Interviewer: The target is an antitoxin Xre/MbcA/ParS-like toxin-binding domain-containing protein from Halomonas.

Its sequence is: MSRQRYTEEFKVEAIKQVTERGHPVAEVVDAEAVLDYVVNVFEDADIAREWLHCEVPALSGSRPMDLLGTSRGRQSIREALGKIECGEFS

The starting minibinder is: MSEKELEEEAEKERNIFFAMLEKVDSELAEKIKKIFEKMSAEEQLAYAKFGIKILKLFGDDFLKNQ

A model of the two together, with the target as the first chain:
Amino acid sequence: MSRQRYTEEFKVEAIKQVTERGHPVAEVVDAEAVLDYVVNVFEDADIAREWLHCEVPALSGSRPMDLLGTSRGRQSIREALGKIECGEFS
Amino acid sequence: MSEKELEEEAEKERNIFFAMLEKVDSELAEKIKKIFEKMSAEEQLAYAKFGIKILKLFGDDFLKNQ
């Protein structure tokens, strides 16, 4: 299908996981903040989206979007982004 | 923030979120609306803002493909 970057299954599952699990507000706010940080680091929402879907070696091959649901996963994302950001400012 | 301001902001963000979600998956939108009815205004605001962000990031082609 010509609409793969517009995958309904990923949008639905991410929203469903957050709303059906009853995550505390603090966890949801933190997840939103991490997404903002991803966009900030790459300075492009399309690039940020692609990175979120990629199996990233720095995350042991995990997709960043699959790590948003836990505090540990969000910390791993932040650490990976910090390395990218620091490497760009050398 | 006052209770009134929180409720107003939650209503605003919730309406945006469901308008976007209905275009993508109306069946899921109805399910999520029922879950939102059980939430406080603070919860609705946080979940709506997160949902909007997800839909914008993963629905970019849908919203800008003109």

Designer: Every structure and outcome here is computed, with nothing measured.

Interviewer: Round one is L28→Y/F50→L/F58→M. L28 grazes the target's V12, F50 covers its V18, V28, A31, E32 and L35, and F58 meets its K11, R49, L52 and H53. What happens?

Designer: The variant outperforms the start in silico and becomes the incumbent. Y28 rests against the target's V12 and K16, L50 keeps the old contacts except L35, and M58 meets the target's H53, M65 and L68. Added packing may help, but no single substitution can take the credit.

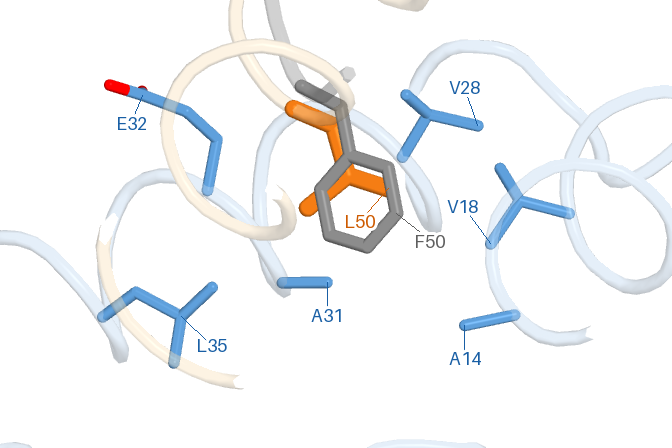
F50→L beside the target's V18, V28, A31 and E32, with the old side chain gray, the new one orange and target residues blue. Each close-up shows one of several predicted models, with close polar atoms joined by dashes; a bond that most other predictions lack is treated as absent in the text.

Interviewer: Next is G51→A/M58→F. G51 has no consistent contact, and M58 sits by the target's H53, M65 and L68.

Designer: The pair is predicted to be helpful and is kept. A51 brushes the target's I15, F58 meets its F10, A14 and M65, and binder Y28 gains a hydrogen bond to target E20. Alanine may steady the helix while the ring fills a hydrophobic patch.

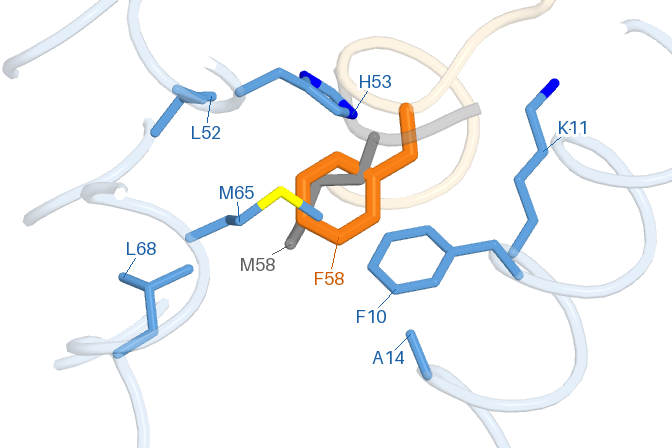
M58→F among the target's F10, A14 and M65.

Interviewer: What about K23→I, where the lysine makes no lasting contact?

Designer: It underperforms in silico and is dropped. Isoleucine stays clear of the target too. Binder Y28 and K56 lose hydrogen bonds while binder D60 regains a salt bridge, so the effect seems indirect, with no clear cause.

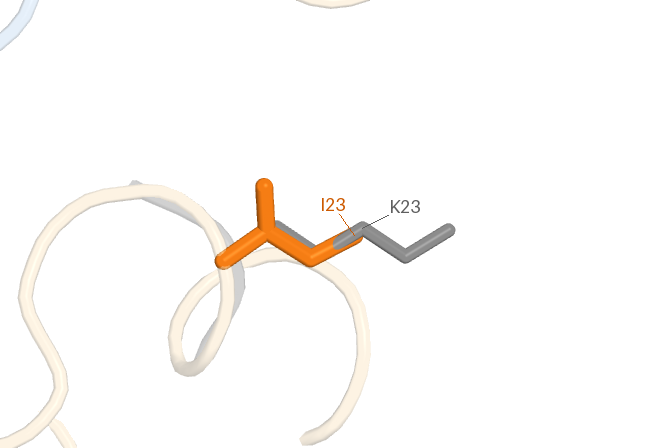
K23→I, with no target residue near enough to draw.

Interviewer: Take A46→L/Y47→V. A46 touches the target's V28, while Y47 covers its V18, T19 and V28 and hydrogen-bonds to its H23 backbone.

Designer: The model finds this much less likely to bind and cannot place it reliably. Leucine may crowd a tight spot, or valine may be too short. The incumbent stays.

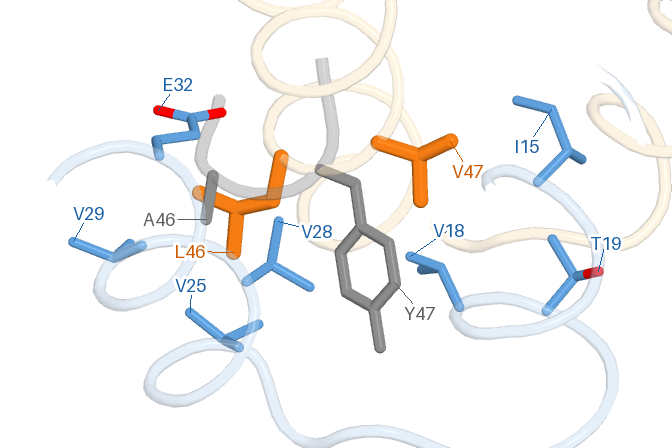
A46→L/Y47→V near the target's V18, T19 and V28.

Interviewer: And L55→E? The leucine lies against the target's K11 and I15, with a backbone hydrogen bond to K11.

Designer: That is predicted to be very damaging, so L55 stays. Glutamate forms a salt bridge with the target's K11 but leaves I15, the binder shifts, and its Y28 loses the target's K16 and E20. A charge pair apparently cannot replace hydrophobic packing here.

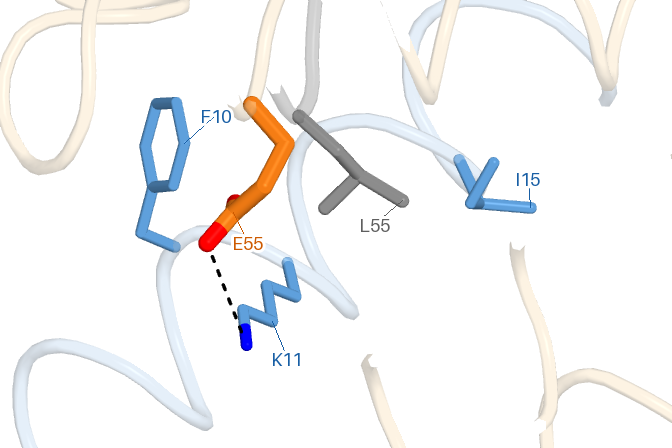
L55→E beside the target's K11 and I15.

Interviewer: Now E43→M/A46→V/K64→L. E43 touches the target's V25, A46 its V28, and K64 nothing consistently.

Designer: The trio underperforms badly in silico, with no dependable binding arrangement, and is discarded. Both variants enlarging binder A46 have fared poorly, which suggests limited room, though neither isolates it.

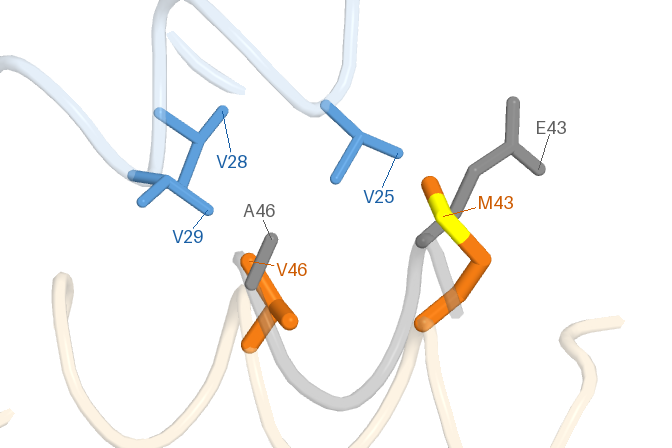
E43→M/A46→V near the target's V25, V28 and V29.

Interviewer: How about F17→W/Y28→R/L55→Q? F17 touches the target's I15, L55 its K11 and I15, and Y28 its V12, K16 and E20.

Designer: Predicted binding is far poorer, no credible complex emerges, and the incumbent holds. Binder position 55 again turns polar, and arginine may clash in charge with the target's K16, but either is only an inference.

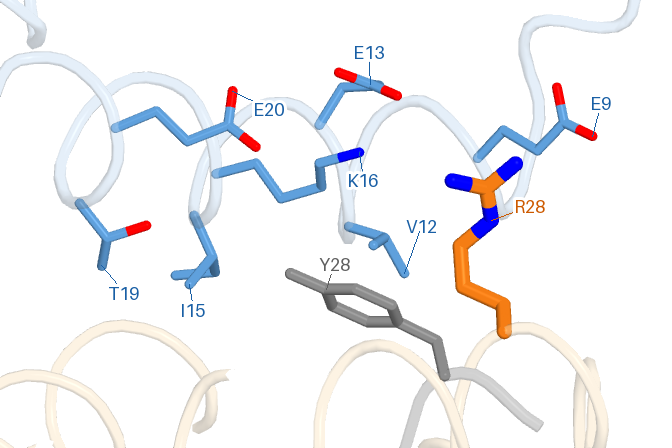
Y28→R near the target's V12, K16 and E20.

Interviewer: Then comes I32→T/Y47→I. I32 leans on the target's T19, and Y47 spans its V18, T19 and V28, bonding to its H23 backbone.

Designer: This is predicted to be advantageous and becomes the incumbent. T32 only skims the target's T19, which binder F17 now reaches. I47 keeps the tyrosine's packing without its hydrogen bond, so that bond looks dispensable and an aliphatic side chain sufficient.

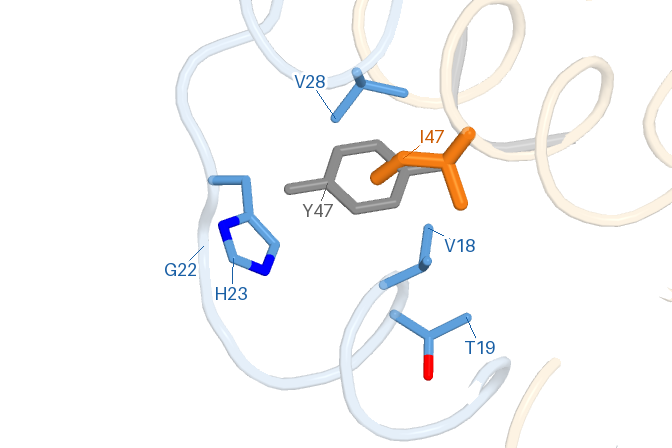
Y47→I against the target's V18, T19 and V28.

Interviewer: What of F17→V/L57→V? F17 covers the target's I15 and T19, and L57 its L35, V39 and L52.

Designer: By the model, the result is far less likely to bind, and it is dropped. V17 loses steady contact, V57 meets only the target's R49, and binder F58 slips off target M65 and L68. The valines probably lack the reach for these hydrophobic surfaces.

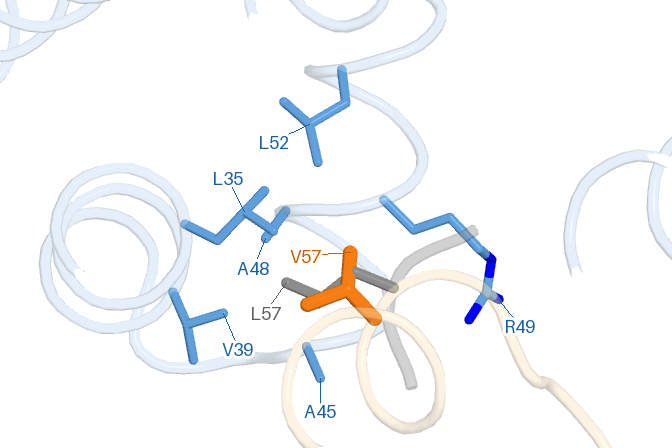
L57→V near the target's L35, V39, R49 and L52.

Interviewer: Consider Y28→L/I47→Y/K49→R. Y28 meets the target's K16 and hydrogen-bonds to its T19 and E20, I47 covers its V18, T19 and V28, and K49 touches its E32.

Designer: The combination underperforms in silico and is set aside. L28 lies on the target's V12, I15 and K16, Y47 recovers its bond to the target's H23, and binder R49 still touches E32. Losing the hydrogen bonds at binder position 28 is a plausible cost, though not an isolated one.

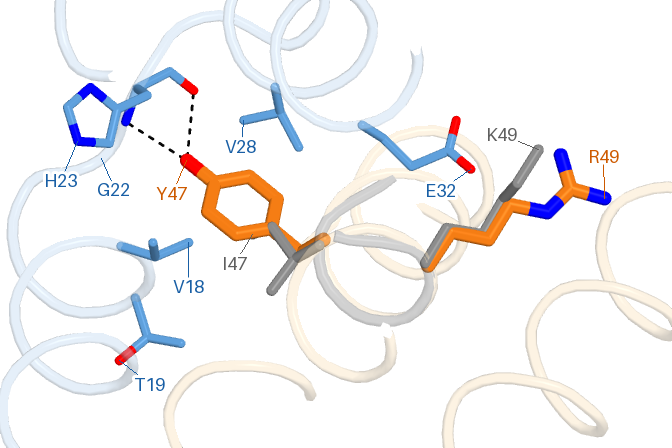
I47→Y/K49→R near the target's V18, T19, H23 and E32.

Interviewer: And L21→Q/F62→Y? They lightly touch the target's I15 and K11, respectively.

Designer: The model predicts harm, so neither is kept. Q21 still grazes the target's I15, Y62 has no stable contact, and binder G59 loses a backbone hydrogen bond to target H53. These small differences explain little.

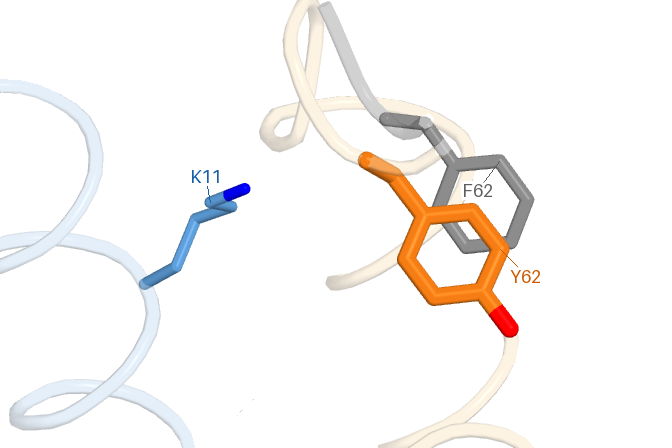
F62→Y near the target's K11.

Interviewer: Next, E13→Q/Y28→D/K49→R. E13 has no regular partner, Y28 engages the target's K16, T19 and E20, and K49 its E32.

Designer: The set is predicted to be severely damaging and is dropped, with no trustworthy placement on the target. Aspartate removes the ring and may put negative charge near the target's E20, a possible cause.

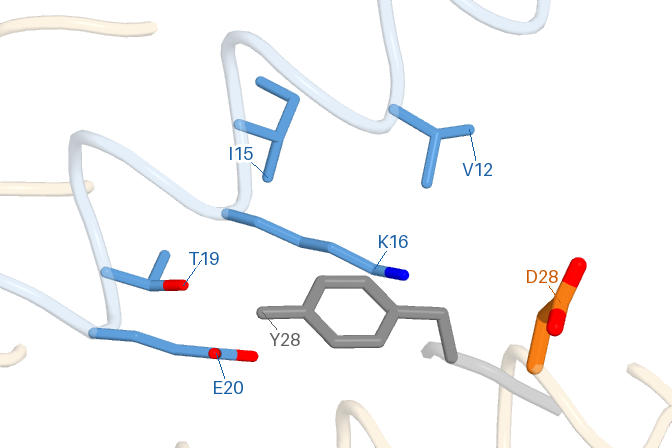
Y28→D laid onto the earlier design's pose, near the target's K16, T19 and E20.

Interviewer: What does L21→E/D25→K do? L21 skims the target's I15, and D25 its V12.

Designer: It greatly underperforms in silico and is discarded. The model settles on no complex, so the cause is uncertain. Charge beside the target's hydrophobic I15 may be costly, and both variants making binder position 21 polar have lost ground.

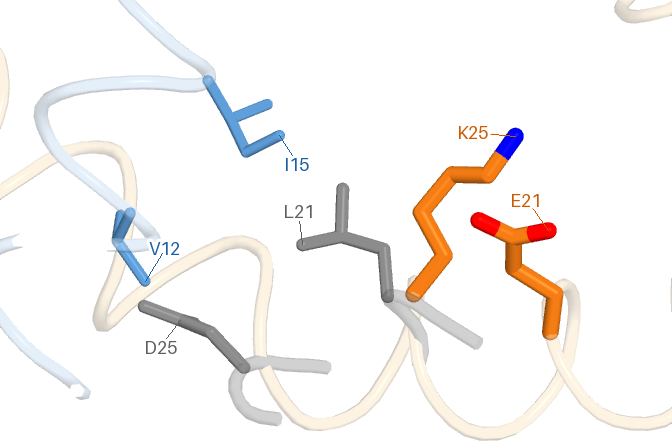
L21→E/D25→K laid onto the earlier design's pose, near the target's V12 and I15.

Interviewer: How does M39→Y fare? This loop methionine just reaches the target's T19.

Designer: It is less likely to bind, by the model, so M39 stays. Tyrosine adds a hydrogen bond to the target's T19 backbone, while binder G59 loses one to target H53. A new bond need not be a net gain.

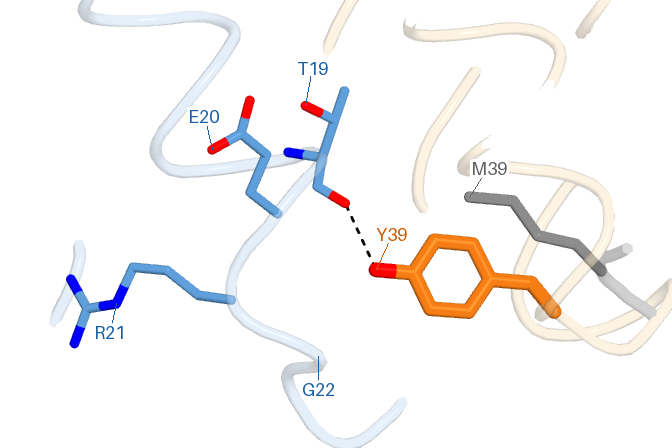
M39→Y beside the target's T19 and E20.

Interviewer: Now F36→R/E42→D/I47→T. F36 brushes the target's T19, E42 touches its V25, and I47 its V18, T19 and V28.

Designer: These are predicted to be very harmful, yielding no reliable complex, and the incumbent remains. Threonine may cover the target's valines poorly, or arginine may disturb the binder's own packing.

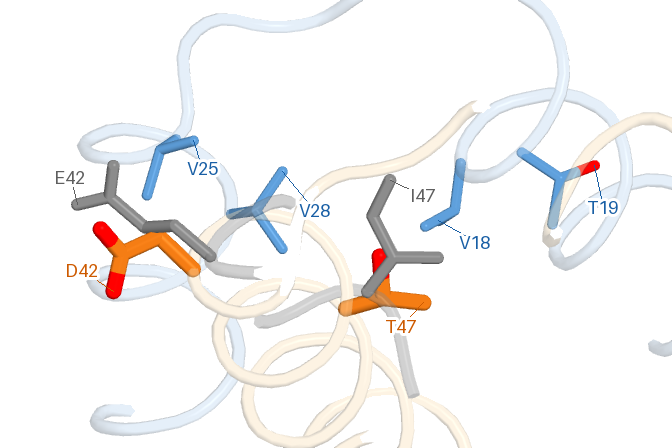
E42→D/I47→T laid onto the earlier design's pose, near the target's V18, V25 and V28.

Interviewer: What about D60→P? The aspartate sits in a loop, in faint contact with the target's R49.

Designer: It outperforms the incumbent in silico and replaces it. Proline nestles against the target's Y6 and K11, binder D61 forms a salt bridge with target R49, and binder F58 adds target L52 and H53. The rigid ring probably shapes the loop while adding nonpolar contact.

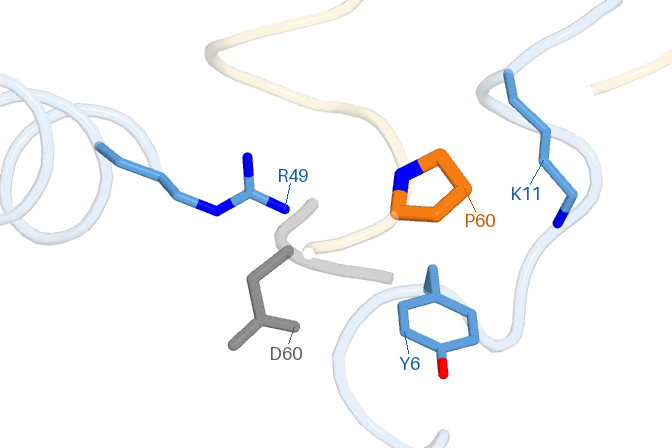
D60→P near the target's Y6, K11 and R49, with the old binder laid onto the new pose.

Interviewer: Then I47→D/P60→D/K64→L. I47 covers the target's V18, T19 and V28, P60 meets its Y6 and K11, and K64 touches its R49 and pairs with its D46.

Designer: The variant is far less likely to bind, by the model, and is dropped. D47 retains only the target's V18, and L64 has no steady partner. D60 pairs with the target's K11, but binder D61 loses its salt bridge. Lost packing and charge pairs probably both contribute.

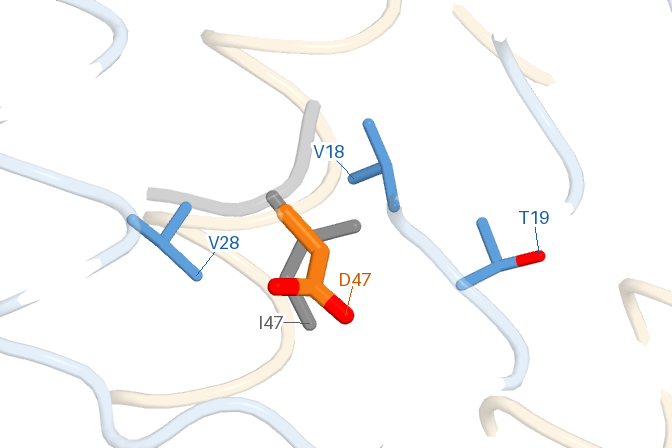
I47→D near the target's V18, T19 and V28.

Interviewer: Which design comes out best overall?

Designer: The one carrying L28→Y/I32→T/Y47→I/F50→L/G51→A/D60→P, with F58 restored. It far outperforms the start in silico, with a confidently predicted interface.

Its sequence is: MSEKELEEEAEKERNIFFAMLEKVDSEYAEKTKKIFEKMSAEEQLAIAKLAIKILKLFGPDFLKNQ

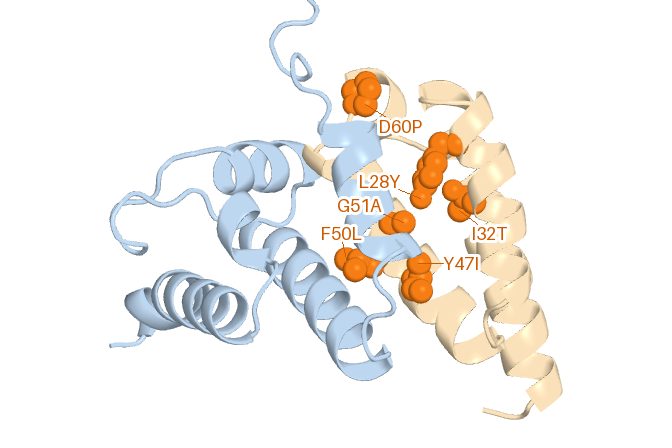
The final complex, with the target pale blue, the binder pale orange and side chains that differ from the start as orange spheres.

Interviewer: So what does this target want from a binder?

Designer: The predictions favor a hydrophobic face on the binder's third helix. Aliphatic I47 and L50 cover the target's V18 and V28, I54 and L55 its I15, and L57 its L35, V39 and L52, while aromatic F58 reaches its F10, M65 and L68. From the other helices, F17 covers the target's I15 and T19, and Y28 supplies a ring against its K16 and hydrogen bonds to its T19 and E20.

The favored design also has proline at 60 and complementary charges around that face: binder K53 pairs with target E32 and D36, binder D61 with target R49, and binder K64 with target D46.

The predictions argue against glutamate at binder position 55, isoleucine at 23 and tyrosine at 39, each tried alone. More tentatively, since these came in combinations, they argue against polar residues at 21, small or charged ones at 47, enlarging A46, shortening F17 or L57, and replacing Y28.